The target was DNA primase from Legionellales, possibly a single domain of it. The binder was a nanobody, numbered here sequentially along its chain.

Target sequence: MRNKMNRFKKKFNRDSLPNPGQYFREQGLKLTGGGEWKSALCPFHADTNPSLRLRLDSGGFRCMSCGVHGGDVLAFHMQLYKIDFITAAKQLGAWEDRP

Starting nanobody: QVQLQESGGGLVQAGESLRLSCAASGGISSLGRMGWFRQAPGKEREFVASINLISGSTYAMDFVKGRFTISRDNSKNTLYLQMNSLKPEDTAVYYCAARYNISRNIEPGYYDYWGQGTQVTVSS

The two are predicted to dock like this:
Amino acid sequence: MRNKMNRFKKKFNRDSLPNPGQYFREQGLKLTGGGEWKSALCPFHADTNPSLRLRLDSGGFRCMSCGVHGGDVLAFHMQLYKIDFITAAKQLGAWEDRP
Amino acid sequence: QVQLQESGGGLVQAGESLRLSCAASGGISSLGRMGWFRQAPGKEREFVASINLISGSTYAMDFVKGRFTISRDNSKNTLYLQMNSLKPEDTAVYYCAARYNISRNIEPGYYDYWGQGTQVTVSS
């Protein structure tokens, strides 16, 4: 993704993605656990036991049941809501669109 | 491009209810959050409530908690503010606002699009 965006200087800024903990709670996830991997009910499938694992430092996630995964909150947002990269980046405040 | 049009304002007595509407049109498919602000005479515009257009989660200031409810239709084209138990201090121009970012920032400067406002006057 970074190489593909080189022609659009300052368009996507990964450092401007929201805090992962705040983002995941905004999605209605109830985070449990005291380690670096938190647990939640997976929103990607009908889940009755907390099978989704989340990192609050990176926003990385993986569901141990359905296998969905990604490295940050952008990947989570795109996959959960089926939103294209640019729209998701704008919605997460990581698309620098200057006048 | 994005146009917001408020309606439903008016004069009511304290204790009564009023429902504000905000119709959104134009290039609205990428919007992430819509909300309501208000501005009383001699005061700065202040945040009231907002809704994440993607997740549906809502956020509201404590001074309206339990009295005002923000909602939207399923098409995300119309935003509502149901205002119950109105007080004279709720008298203000109410503004609908929209932005691309889903964050819960409450400062007016974070919002990209604004309506012209609708007057709500609450008499004792």

The site was mostly helical and included target residues Tyr23, Glu26, Gln27, His77, Tyr81, Thr87, Lys90, Gln91 and Leu92. All structures were computed, and every outcome was a prediction from a modelled interface, not a measurement. Each mutant was made from the best design so far, the incumbent, and compared with it.

## Mutant 1: I54H

Ile54 in CDR2 rested against target His77, Tyr81, Ile83 and Gln91. Histidine was predicted to strengthen binding greatly, and the mutant became the incumbent. His54 gave up Ile83 but hydrogen-bonded to Gln91, while binder Ser55 gained a hydrogen bond to the backbone of target Glu26. These polar contacts may explain the gain.

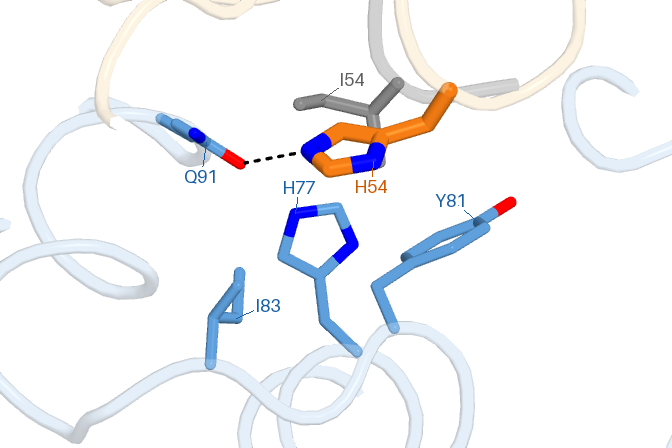
I54H beside target His77, Tyr81, Ile83 and Gln91, with the old side chain gray, the new one orange and target residues blue. Here and below, any dashes link polar atoms that lie close in one sampled model; the description keeps to bonds found in a majority of the models.

## Mutant 2: G32L/S57N

Gly32 in CDR1 grazed target Gln91, and Ser57 in CDR2 hydrogen-bonded to target Glu26. The mutant scored far below the incumbent. It could not be placed reliably on the target. Leucine may have crowded a spot sized for glycine, though the two edits could not be separated.

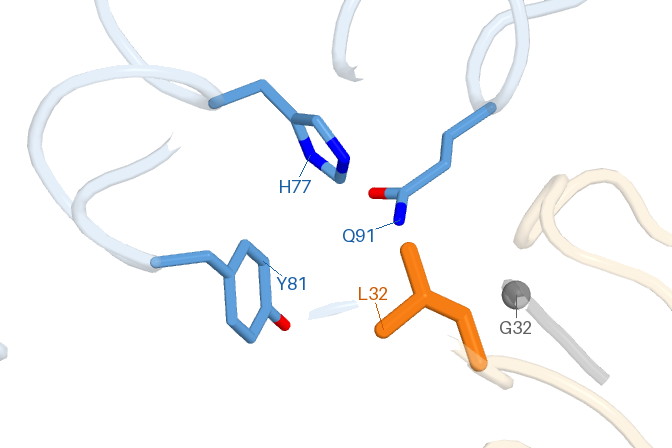
G32L with target His77, Tyr81 and Gln91.

## Mutant 3: I102E

Ile102 in CDR3 lay against target Tyr23 and Gln91, and its backbone hydrogen-bonded to that of Gln91. Glutamate was predicted to be very harmful. No dependable binding mode emerged, probably because a charged group is costly to bury where a hydrophobic side chain had packed.

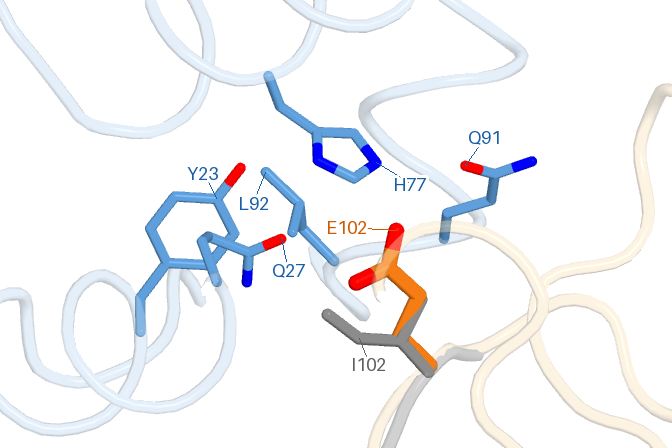
I102E laid onto the earlier design's pose, near target Tyr23, Gln91 and Leu92.

## Mutant 4: S55D

Ser55 in CDR2 hydrogen-bonded to the backbone of target Glu26 and leaned on Gln27. With aspartate, the modelled interaction got much weaker. Asp55 made no lasting contact. Binder Tyr100 picked up target Lys90, but His54 lost target His77 and Ile102 lost target Tyr23. Aspartate cannot donate a hydrogen bond as serine can, and Glu26 likely repelled it.

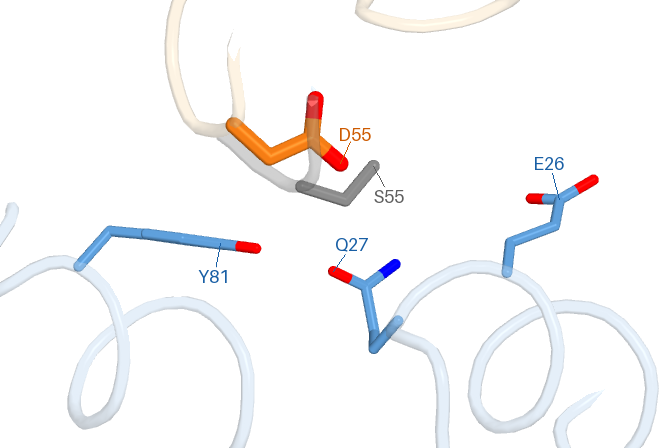
S55D with target Glu26, Gln27 and Tyr81.

## Mutant 5: S29G/S30R

In CDR1, Ser29 brushed target Thr87 and Gln91, and Ser30 made a backbone hydrogen bond to Gln91. The pair was predicted to destabilize the complex. Gly29 kept its light contacts, while Arg30 retained the bond and added packing against Thr87. The contacts did not explain the loss.

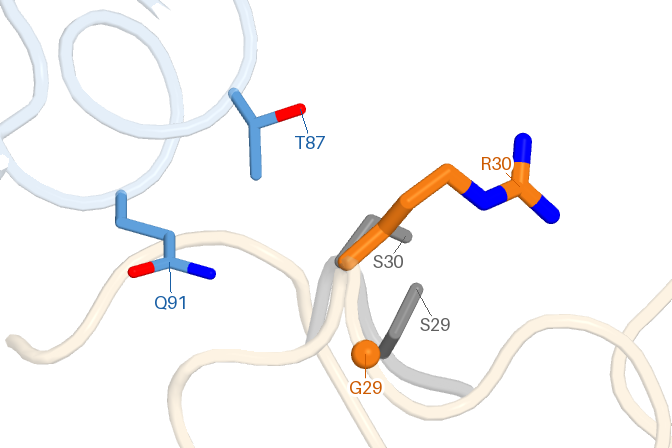
S29G/S30R with target Thr87 and Gln91.

## Mutant 6: S29Y/H54L

Ser29 only skimmed target Thr87 and Gln91, whereas His54 sat against His77, Tyr81 and Gln91 and hydrogen-bonded to the last. This mutant scored above the incumbent and replaced it. Tyr29 hardly reached Gln91, and Leu54 packed against Tyr81 and Gln91 without the hydrogen bond. That bond was evidently dispensable, and leucine may simply have fitted the aromatic surface well.

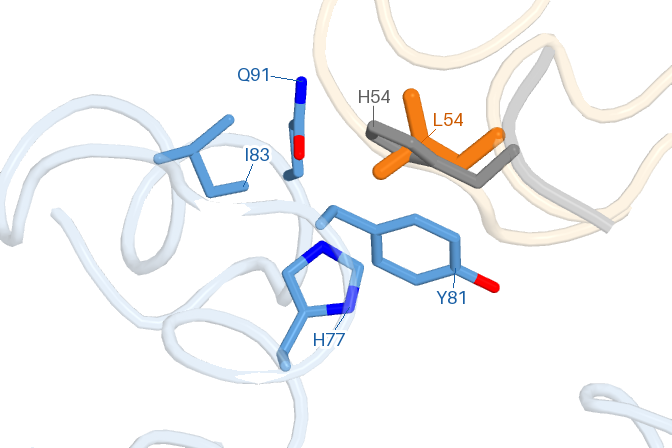
H54L with target His77, Tyr81, Ile83 and Gln91.

## Mutant 7: L54I/S57G

Leu54 lay on target Tyr81 and Gln91, and Ser57 now only grazed target Glu26. The edits were predicted to weaken binding sharply. Ile54 regained His77 and Ile83, while Gly57 had no stable contact. Isoleucine had also fared poorly against histidine, so its branching near the backbone may suit this spot badly, although glycine could have loosened the loop too.

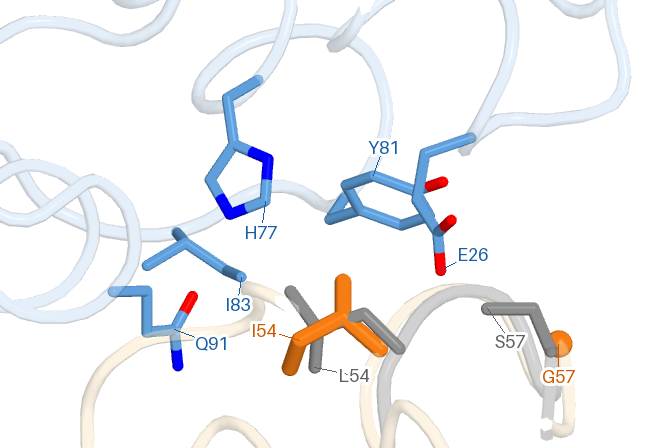
L54I/S57G with target Glu26, His77, Tyr81, Ile83 and Gln91.

## Mutant 8: L54K/Y100G

Leu54 contacted target Tyr81 and Gln91, and Tyr100 in CDR3 rested on target Lys90. Together the edits were predicted to be severely harmful. The model found no convincing placement. A charge in the packing site at 54, a floppier CDR3, or both could have been responsible.

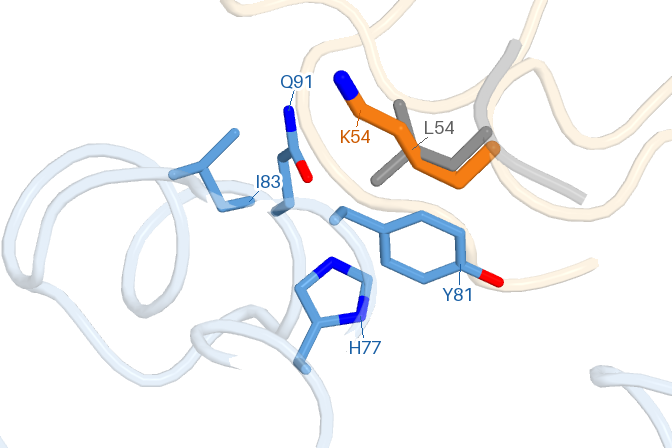
L54K with target His77, Tyr81, Ile83 and Gln91.

## Mutant 9: Y100D/R104P

Tyr100 packed against target Lys90, while Arg104 in CDR3, originally salt-bridged to target Glu26, now scarcely touched it. The modelled interaction got far weaker. Asp100 merely brushed Gln91, and Pro104 brushed Glu26. Binder Ser55 and Ser57 gained contacts with target Gln27 and Glu26 respectively, but Ser30 lost its backbone bond to Gln91. Proline may have distorted CDR3, though neither edit was tested alone.

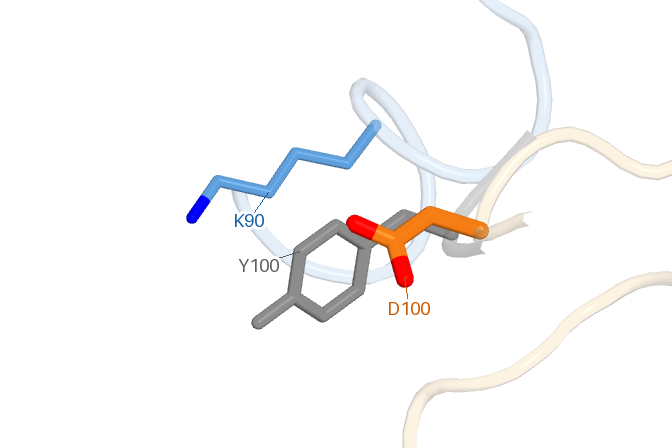
Y100D with target Lys90.

## Mutant 10: I28T/Y29S

Ile28 in CDR1 had no persistent target contact, and Tyr29 just reached target Gln91. The pair was predicted to be harmless, with no gain, so the incumbent stayed. Both positions remained peripheral, while binder Ser55 met target Gln27 and Ser57 bonded to the Glu26 backbone. Restoring Ser29 without apparent cost suggested that Leu54 had supplied the gain in mutant 6.

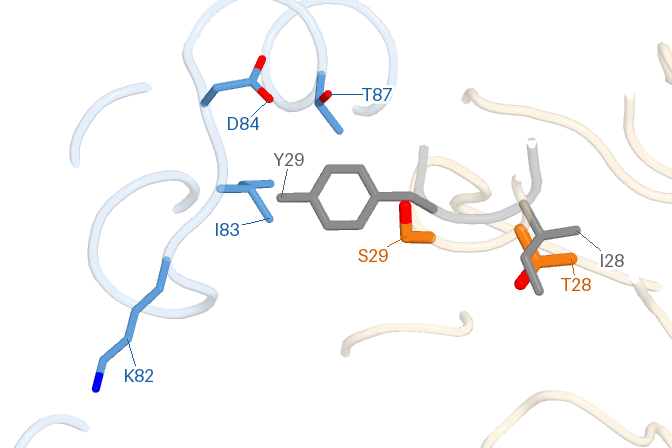
I28T/Y29S with target Lys82, Ile83, Asp84 and Thr87.

## Mutant 11: L31W/L54S

Leu31 in CDR1 made a backbone hydrogen bond to target Gln91, and Leu54 packed against Tyr81 and Gln91. These edits were predicted to destabilize the complex badly. No reliable pose remained. Tryptophan may have been too bulky beside Gln91, or serine too small to cover Tyr81.

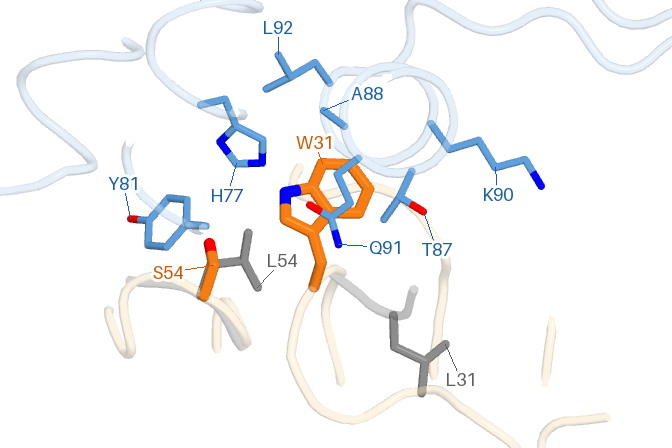
L31W/L54S laid onto the earlier design's pose, near target Tyr81, Thr87, Lys90 and Gln91.

## Mutant 12: S57R/Y100E

Ser57 lightly touched target Glu26, and Tyr100 lay along target Lys90. The mutant scored about level with the incumbent and was not kept. Arg57 spread over Glu26, Gln27 and Gly28, while Glu100 only skimmed Lys90 and Gln91. Despite the complementary charges, neither formed a salt bridge, perhaps because both were exposed to solvent.

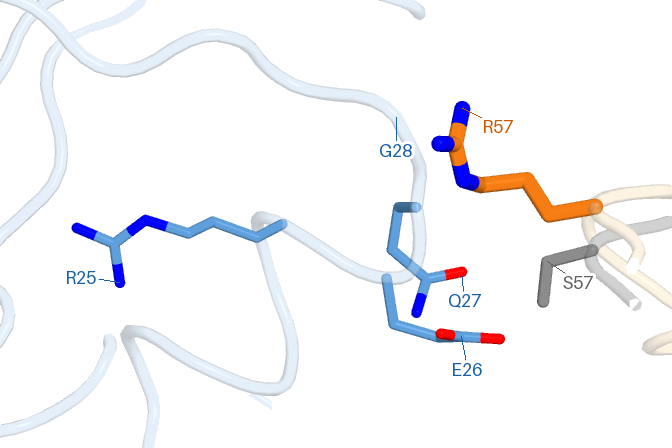
S57R with target Arg25, Glu26, Gln27 and Gly28.

## Mutant 13: S57A/Y100S

The same two residues, Ser57 near target Glu26 and Tyr100 on target Lys90, were exchanged for small ones. Predicted binding was essentially unchanged, and the incumbent stayed. Ala57 packed against Glu26, Ser100 brushed Lys90 and Gln91, and binder Ser55 gained target Gln27. Neither the hydroxyl at 57 nor the ring at 100 appeared essential.

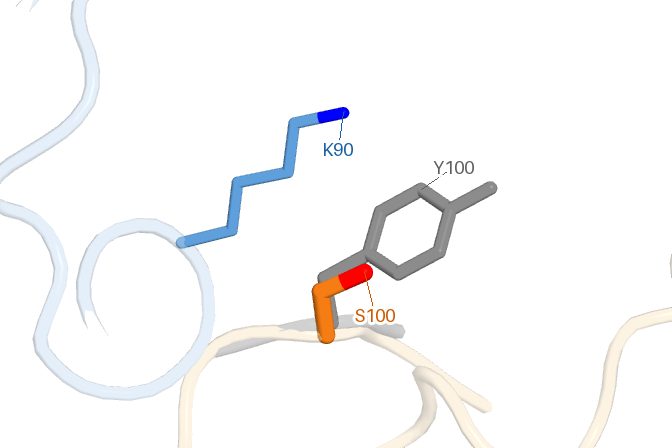
Y100S with target Lys90.

## Mutant 14: S55T/Y110K

Ser55 made glancing contacts with target Glu26, Gln27 and Tyr81, and Tyr110 in CDR3 made no regular contact. The pair was predicted to be helpful and was carried forward. Thr55 kept the same light contacts, Lys110 stayed off the target, and binder Ile102 lost target Tyr23. The contacts offered no explanation, and neither edit could be credited alone.

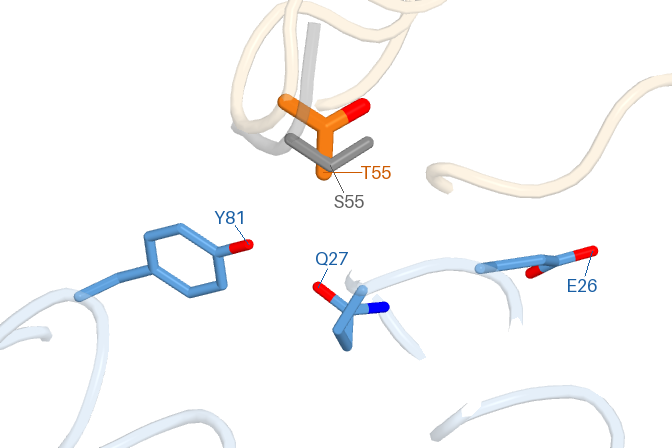
S55T with target Glu26, Gln27 and Tyr81.

## Mutant 15: Y100W/I102V

Tyr100 rested on target Lys90, and Ile102 held Gln91 through packing and a hydrogen bond between backbones. The mutant scored far below the incumbent. Its position on the target was uncertain. Tryptophan may have crowded the helix end, or the shorter valine may have left a gap.

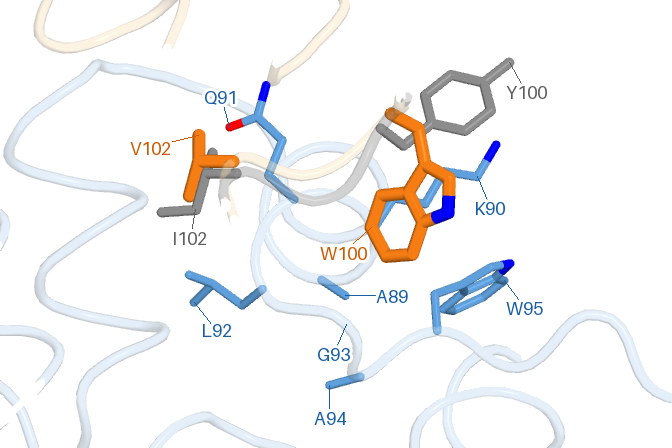
Y100W/I102V laid onto the earlier design's pose, near target Lys90, Gln91, Leu92 and Gly93.

## Mutant 16: S30L

Ser30 made a backbone hydrogen bond to target Gln91. Leucine was predicted to weaken binding. Leu30 kept the bond and added packing against Thr87, just as arginine had in mutant 5. Both mutants lost ground, suggesting that this position preferred a small side chain.

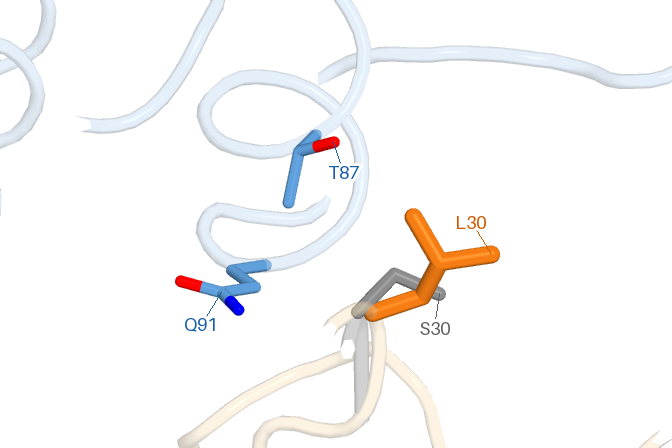
S30L with target Thr87 and Gln91.

## The resulting design

The best design was mutant 14, which carried S29Y/I54L/S55T/Y110K relative to the start. It scored far above the starting nanobody, with a confidently modelled interface.

Final sequence: QVQLQESGGGLVQAGESLRLSCAASGGIYSLGRMGWFRQAPGKEREFVASINLLTGSTYAMDFVKGRFTISRDNSKNTLYLQMNSLKPEDTAVYYCAARYNISRNIEPGKYDYWGQGTQVTVSS

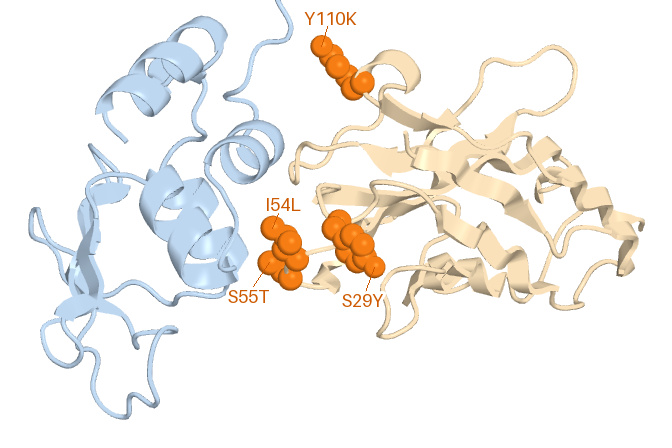
The whole final complex, with the target pale blue, the binder pale orange and side chains that differ from the start as orange spheres.

## What the target wants

The predictions favored an interface centered on target Gln91, held by backbone hydrogen bonds involving binder Ser30 and Ile102. They preferred small serine at 30 and hydrophobic isoleucine at 102. Binder position 54 covered target Tyr81, with leucine in the best design and histidine also well ahead of isoleucine. Position 55 suited a small hydroxyl side chain. Binder Tyr100 packed against target Lys90, but positions 28, 29, 57 and 100 accepted some substitutions in paired edits.

The clearest things to avoid were glutamate at 102, aspartate at 55 and a larger side chain at 30. Bulk at 31 or 32, lysine or serine at 54, glycine at 57, glycine, aspartate or tryptophan at 100, valine at 102 and proline at 104 were suspect, but appeared only alongside other edits. Touching more of the target did not by itself improve predicted binding.